# Minibinder variants against a YgiT-type zinc finger protein

The target is a YgiT-type zinc finger protein from Paenibacillus.

Target sequence: MTLRTRCLCGSQAQLQYKNERGRIRDKVVRIRNVPVIYCEDCQESFMTGLVSLSFAERVKRAVELGVNELEF

Starting binder: DKFSIKEFIEAIEEIVKEFAQEVRQQGLSKSIIAAFFEGLQQLVKSAILFLKREARRKKKDGDPDYLQYRKAISAIRELYQRFIDLIFIILENQ

The predicted pose of the binder on its target:
């Protein structure tokens, strides 16, 4: 899916894939290739609501598997 | 004058109240959780953009207060991560 969305600043934002860290209690896990929306004008990225939910689910899965890193 | 930590916290509280009300009315669902994160992300992004603008202005003026704006940005990013942690706990208990 080609994702073009608007930043709050009004500019077009772009899909990027970034490694993100999730923290659960004392554990830090890395989730690879999380799809985030990057606005070049703001130089800020963010997860959409659906991606944030999926990210939380992947962090939960990584903890269940006992690994420190998992693909999104 | 433009950004208030009190107003930011009040906006967070309103989003949390809306989430809790939706869950009571409809039960917990992926769509309700996604809507909750979408509201939080919009608020967090707006706050960060404002603080970045203020930090840049303070830095150009040679005002060392720009460092406090950068610290606030970091705190707001950490707060968002805590809401992700909260949702993990909720999902773990289902």
């Amino acid at each position: 899916m080609t994702l073009r969305t608007r930043c709050l600043c009004g500019s077009q934002a772009q899909l990027q894939y970034k490694n993100e860290r999730g923290r659960i209690r004392d554990k830090v896990v890395r989730i690879r290739n999380v799809p985030v929306i990057y606005c070049e004008d703001c130089q800020e990225s963010f997860m959409t609501g659906l991606v944030s939910l999926s990210f939380a689910e992947r962090v939960k899965r990584a903890v269940e598997l006992g690994v420190n890193e998992l693909e999104f | 004058d433009k950004f208030s930590i009190k107003e930011f916290i009040e906006a967070i509280e309103e989003i949390v109240k809306e989430f809790a009300q939706e869950v009571r009315q409809q039960g917990l669902s992926k769509s309700i959780i996604a809507a909750f994160f979408e509201g939080l992300q919009q608020l967090v992004k707006s706050a960060i953009l404002f603080l970045k603008r203020e930090a840049r202005r303070k830095k150009k003026d040679g005002d060392p207060d720009y460092l406090q704006y950068r610290k606030a940005i970091s705190a707001i990013r950490e707060l968002y991560q805590r809401f992700i942690d909260l949702i993990f706990i909720i999902l773990e208990n289902q």

All structures and outcomes below are computed rather than measured, and may not reflect real binding.

## The middle of binder helices 2 and 3

The first variant combines K52R in helix 2 with E78L in helix 3. The starting binder cannot be placed reliably on the target, so neither original residue has a known partner. This form is predicted to perform worse than the start, which remains the current lead. Its placement is also uncertain, leaving no contacts to explain the result.

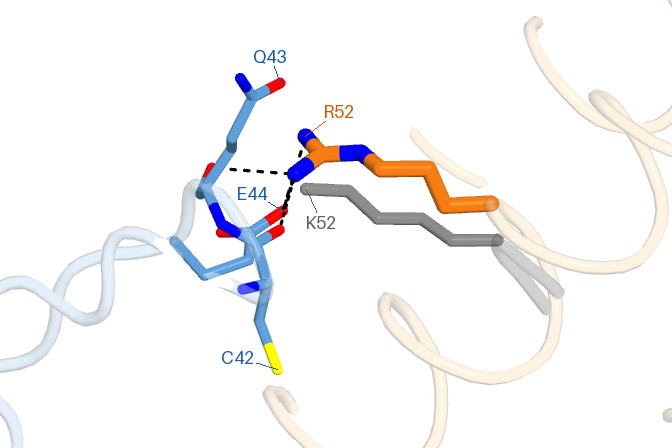
The binder's K52R change near target C42, Q43 and E44, with the old side chain gray, the new one orange and target residues blue. In every panel, a dashed line is a polar contact in that particular model; some don't hold up in repeat predictions, and the text doesn't count them.

Q41N shortens an amide side chain in helix 2, again with no established contacts. The modelled grip on the target tightens, and this variant becomes the current lead. The binder now has a defined position, with its N41 hydrogen-bonding to the backbone of target M47 and T48 and to target S52. The shorter, less flexible side chain probably holds the amide where these partners can meet it.

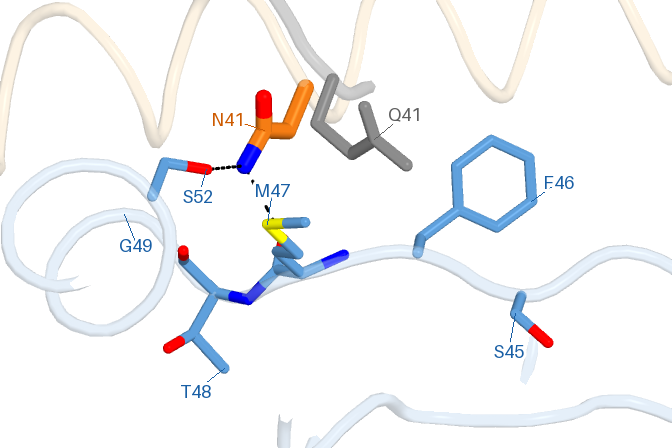
The binder's Q41N change beside target M47, T48 and S52.

K45F replaces a helix 2 lysine that lies against target L8 and F46. The change yields a tighter predicted binder and is carried forward. The new ring keeps both partners and also reaches target C7 and E44. A nonpolar side chain likely suits the leucine and phenylalanine here better than one ending in a charge.

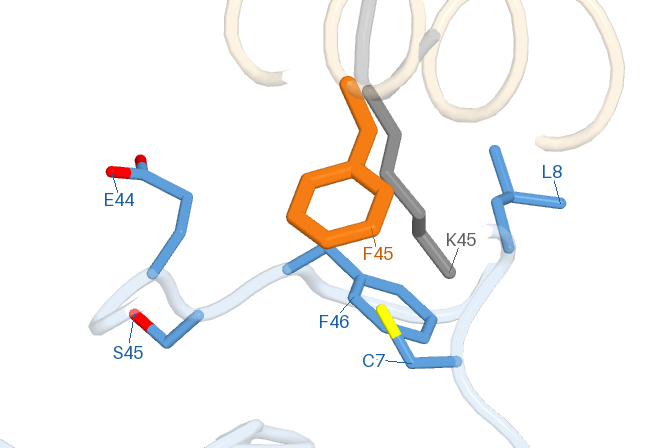
The binder's K45F change among target C7, L8, E44 and F46.

## Helix 3 and the flanks of helix 2

R77T and I89R are made together in helix 3, where R77 forms a salt bridge with target E44 and I89 grazes target R25. The predicted grip is far looser than before, and both are dropped. Binder T77 has no lasting contact, and R89 brings a positive charge close to target R25. Binder I48 and L49 also lose their packing. The broken bridge and the repulsion are both plausible causes, but cannot be separated.

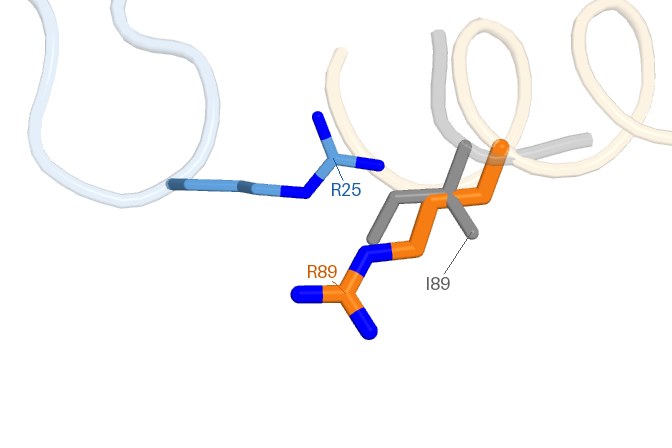
The binder's I89R change beside target R25.

F88Y adds a hydroxyl to a helix 3 ring that rests against target I24, K60 and V63. This form is predicted to perform on a par with the current lead and is not kept. The tyrosine retains target I24 and K60 but not V63, and binder L49 loses target C9. The site seems to accept either ring, with no evident gain from the hydroxyl in this setting.

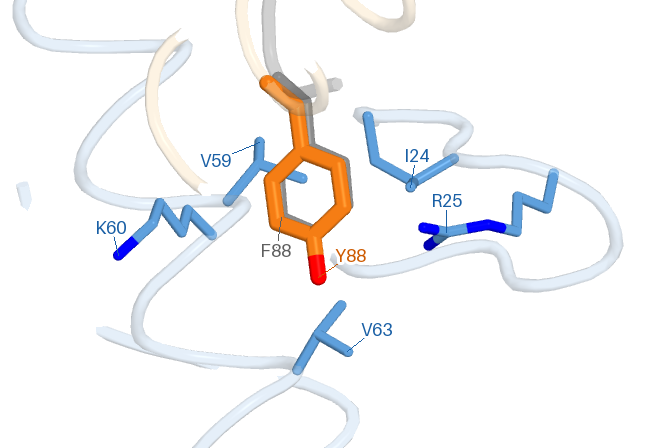
The binder's F88Y change near target I24, K60 and V63.

F37M replaces a helix 2 ring that covers G49, S52 and L53 on the target's helix. The computed grip loosens, so F37 stays. Methionine retains only target S52. Binder K52 gains packing with target E44, but binder I33 loses target L53 and N41 loses its bond to target T48. A narrow, flexible chain probably covers this surface less well than a flat ring.

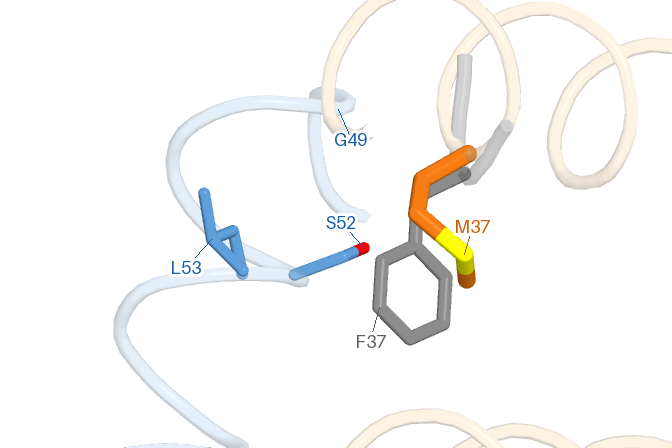
The binder's F37M change against target G49, S52 and L53.

F45L and I48F alter neighbouring turns of helix 2, where F45 contacts target C7, L8, E44 and F46, and I48 contacts target E44. The pair yields a much looser predicted binder and is discarded. Binder L45 keeps only target L8 and F46, while F48 still meets target E44. Reduced coverage at 45 or extra bulk at 48 could be responsible.

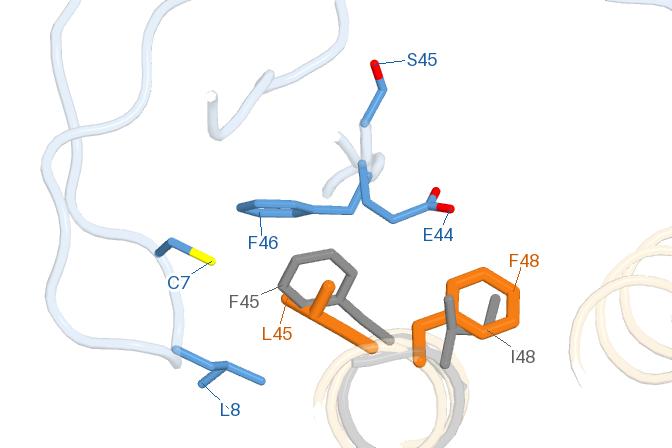
The binder's F45L and I48F changes near target C7, L8, E44 and F46.

Y69H changes a helix 3 residue with no persistent target contact. The modelled grip is no tighter or looser than before, and Y69 is retained. Histidine likewise stays clear of the target, although binder L49 shifts from target L8 and C9 to E44. The result fits a position outside the interface.

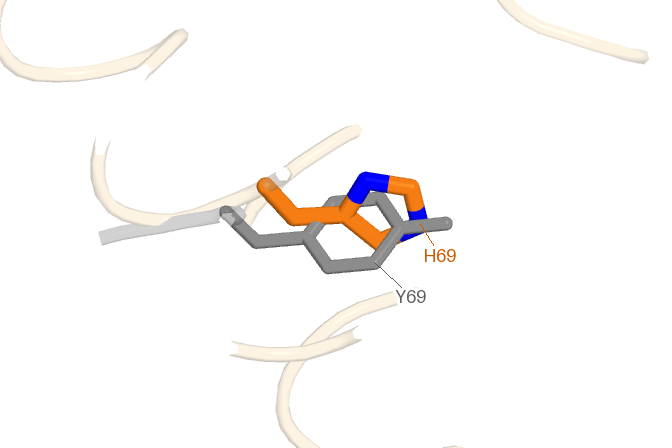
The binder's Y69H change, with no target residue close enough to be drawn.

## Helix 2 along the target's loops and helix

N41T replaces the asparagine that bonds to target S52 and the backbone of M47 and T48. This form is predicted to perform far worse than the current lead and is dropped. The binder can no longer be positioned with confidence. Threonine is polar, but its short, branched side chain probably cannot reproduce the bonds of an amide, which both donates and accepts through separate groups.

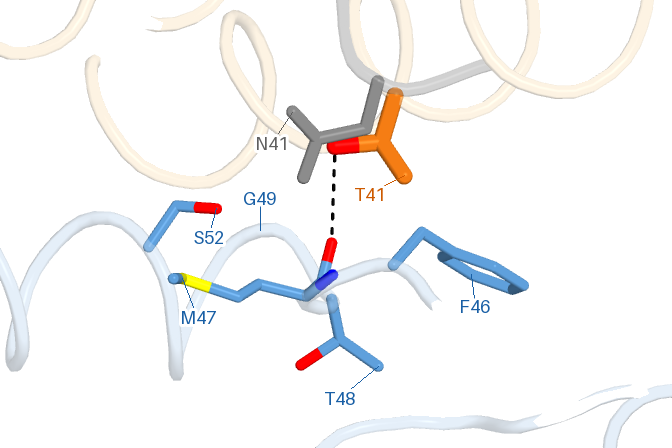
The binder's N41T change near target M47, T48 and S52.

A34G removes a methyl group that sits against target L50. The predicted grip loosens, and alanine stays. Glycine only brushes target G49 and L50, and binder L49 loses target L8 and C9. Both the missing nonpolar contact and glycine's poor helix propensity may contribute.

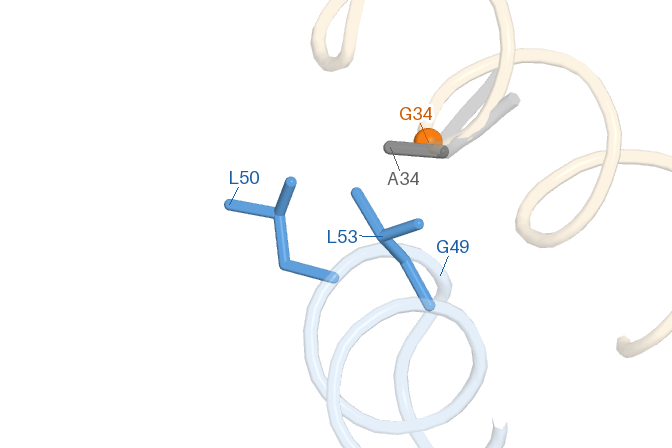
The binder's A34G change beside target G49, L50 and L53.

E38H replaces a glutamate that hydrogen-bonds to the backbone of target G49. It yields a looser predicted binder and is not kept. Histidine makes only glancing contact with that glycine. Because target G49 begins a helix, where backbone NH groups are often unpaired, a carboxylate is probably the better partner.

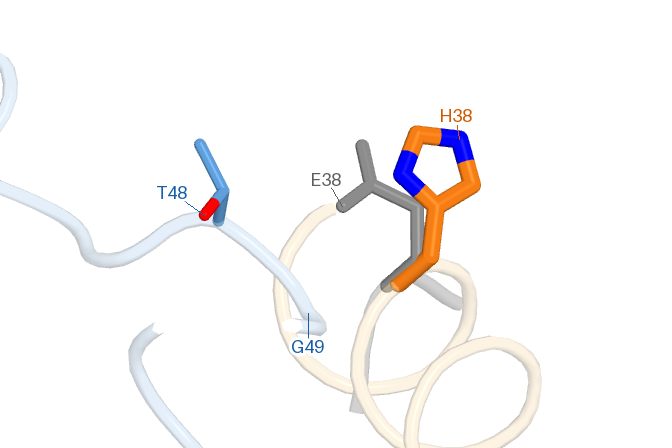
The binder's E38H change beside target T48 and G49.

F45I exchanges the ring touching target C7, L8, E44 and F46 for a branched aliphatic chain. The computed grip is about the same as before, and F45 remains. Isoleucine keeps target L8 and F46, while binder L49 moves from target L8 and C9 to E44. Nonpolar contact with L8 and F46 thus appears to matter more than aromaticity. Leucine made the same contacts, which casts suspicion on I48F in the earlier pair without proving its role.

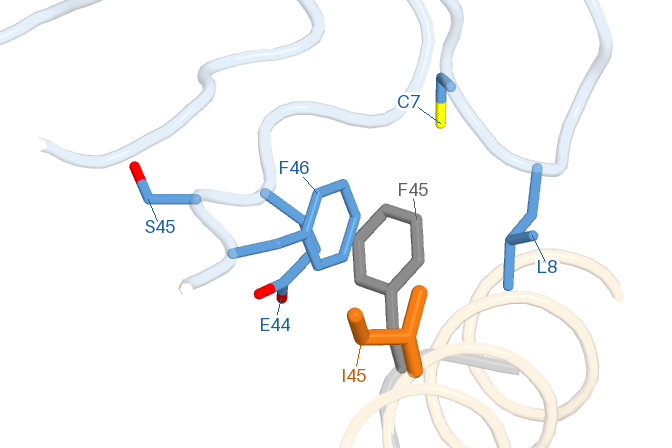
The binder's F45I change among target C7, L8, E44 and F46.

## The C-terminal half of helix 3 and its helix 2 neighbours

Y80H is combined with F88Y. In the current lead, Y80 hydrogen-bonds to target S52, and F88 contacts target I24, K60 and V63. This form is predicted to perform better, and both changes are carried forward. Binder H80 has no stable target contact, while Y88 now lies among target R23, I24, F55, A56 and V59. The backbone of binder L91 gains a bond to target K60, although several contacts disappear, including the salt bridge from binder E78 to target R23. Since F88Y alone was neutral, Y80H seems to contribute, perhaps by letting helix 3 settle differently, but it may need Y88 to do so.

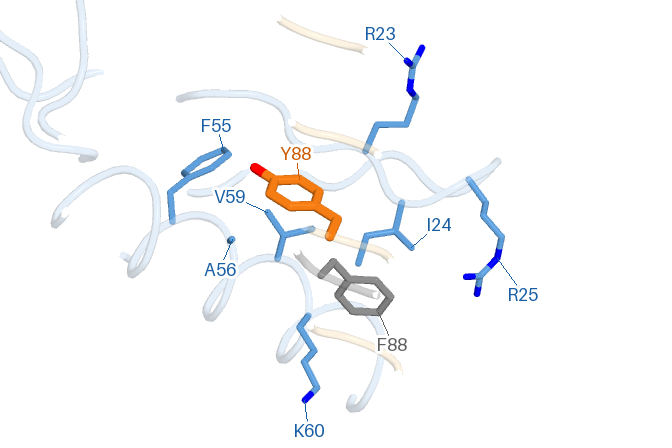
The binder's F88Y change among target R23, I24, F55, A56 and V59.

N41Y and D85Q come next. Binder N41 now bonds to target S52 and the M47 backbone, and D85 forms a salt bridge with target R23. The modelled grip loosens sharply, and neither change is kept. Binder Y41 turns to target F46 and the S45 backbone, while Q85 meets target I24 and the R23 backbone. Binder F37 loses target G49 and S52. The bulky tyrosine may displace helix 2, but the lost charge pair could also account for the decline.

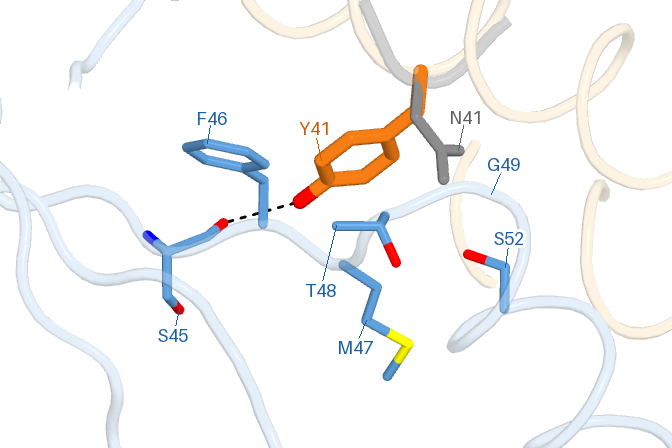
The binder's N41Y change near target S45, F46, M47 and S52.

I84M alters a helix 3 residue that has no consistent target contact in the current lead. It yields a far tighter predicted binder and is adopted. Methionine makes no steady contact either. Instead, binder I89 gains packing with target R25 and binder E92 with target I24, while Y88 loses target R23 and L91 loses its bond to target K60. The effect is presumably indirect, perhaps through the seating of helix 3, and the contacts do not explain its size.

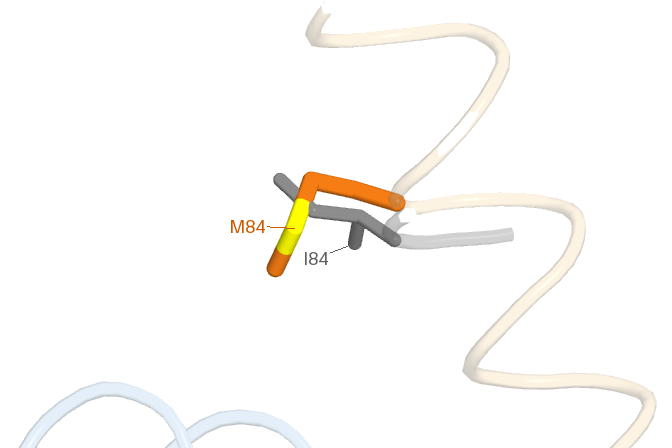
The binder's I84M change, with no target residue close enough to be drawn.

L91V and E92Q lie near the end of helix 3. L91 lightly touches target A56 and K60, while E92 rests against target I24 and forms a salt bridge with target R25. The predicted grip is much looser than before, so both are dropped. Binder V91 contacts target A56, and Q92 merely skims target K60. Losing the charge pair is a plausible cause, though valine's weaker helix propensity may also matter.

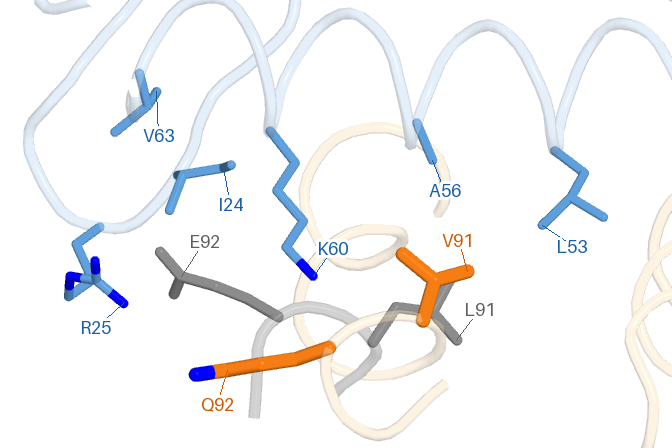
The binder's L91V and E92Q changes near target I24, R25, A56 and K60.

## Around binder positions 37 to 42

F37M is tried again on the current lead, where the ring contacts target G49, S52, L53 and also A56. This form is predicted to perform far worse, and F37 stays. Methionine keeps only target S52 and L53. Despite some new contacts elsewhere, binder I33, I89 and E92 lose packing with target L53, R25 and I24, respectively. The ring may help seat both helices.

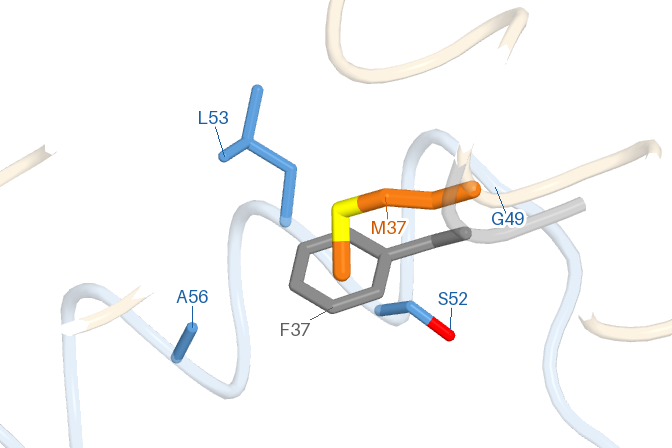
The binder's F37M change against target G49, S52, L53 and A56.

N41R puts a long, charged side chain in place of the amide bonded to target S52 and the M47 backbone. The computed grip loosens greatly, and the change is discarded. Arginine keeps a bond to the target M47 backbone and leans against target F46, but misses S52. Binder Y88 also loses target I24. With glutamine and threonine both faring poorly, the site appears to need asparagine's particular reach and shape.

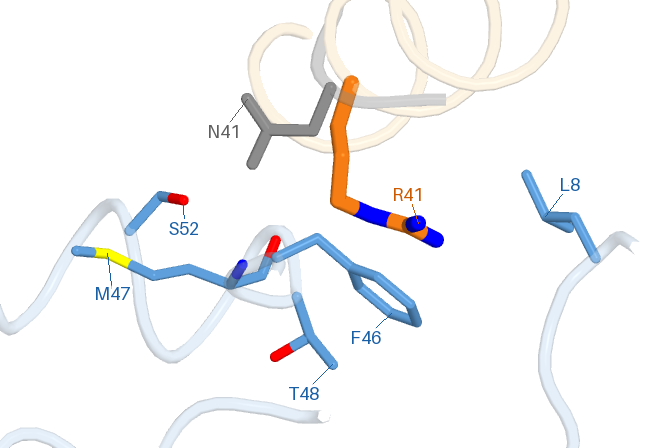
The binder's N41R change near target F46, M47 and S52.

Q42I in helix 2 is paired with I87V in helix 3. Q42 only grazes target L8, and I87 has no regular target contact. The pair yields a much looser predicted binder and is not kept. Binder I42 packs against target L8 and V87 remains out of contact, but binder A34 loses target L53 and K52 loses its bond to the target C42 backbone. A shifted helix 2 or altered packing within the binder may outweigh the added contact.

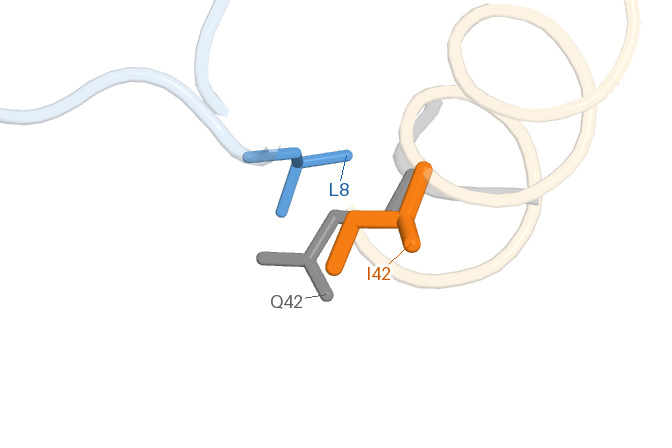
The binder's Q42I change beside target L8.

## The interface as a whole

The best design carries Q41N, K45F, Y80H, I84M and F88Y. It ranks far above the start in the predictions, and its interface is modelled with confidence.

Final binder: DKFSIKEFIEAIEEIVKEFAQEVRQQGLSKSIIAAFFEGLNQLVFSAILFLKREARRKKKDGDPDYLQYRKAISAIRELHQRFMDLIYIILENQ

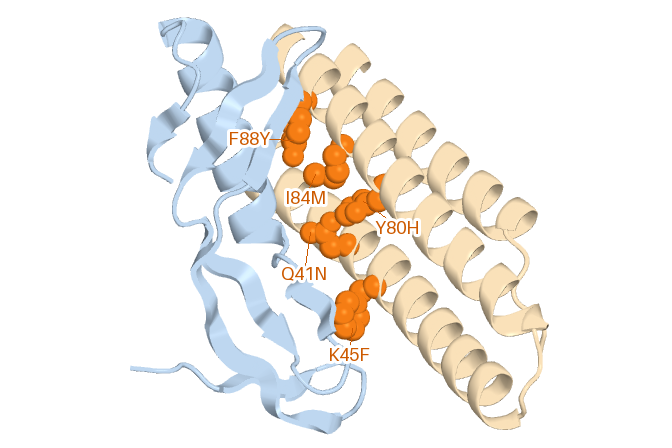
The final complex, with the target pale blue, the binder pale orange and side chains that differ from the start shown as orange spheres.

On binder helix 2, the predictions favor asparagine at 41, bonded to target S52 and the M47 backbone, and glutamate at 38, bonded to the target G49 backbone. They also favor nonpolar packing on either side: phenylalanine at 37 and alanine at 34 against the target's helix, and phenylalanine or isoleucine at 45 against target L8 and F46. Binder I33 and L49 extend this surface, though neither was varied.

On helix 3, they favor an aromatic ring at 88 beside target I24, with tyrosine helping in company with H80, and methionine at 84 despite its lack of direct contact. Complementary charges line the interface, with binder K52 and R77 meeting target E44, and binder K30, D85 and E92 meeting target E57, R23 and R25, respectively. None of these charges was tested alone.

The predictions disfavor glutamine, threonine or arginine at binder position 41, methionine at 37, glycine at 34 and histidine at 38. On the weaker evidence of paired changes, they also argue against bulky rings at 41 or 48, removing the salt bridges, and placing a positive charge beside target R25.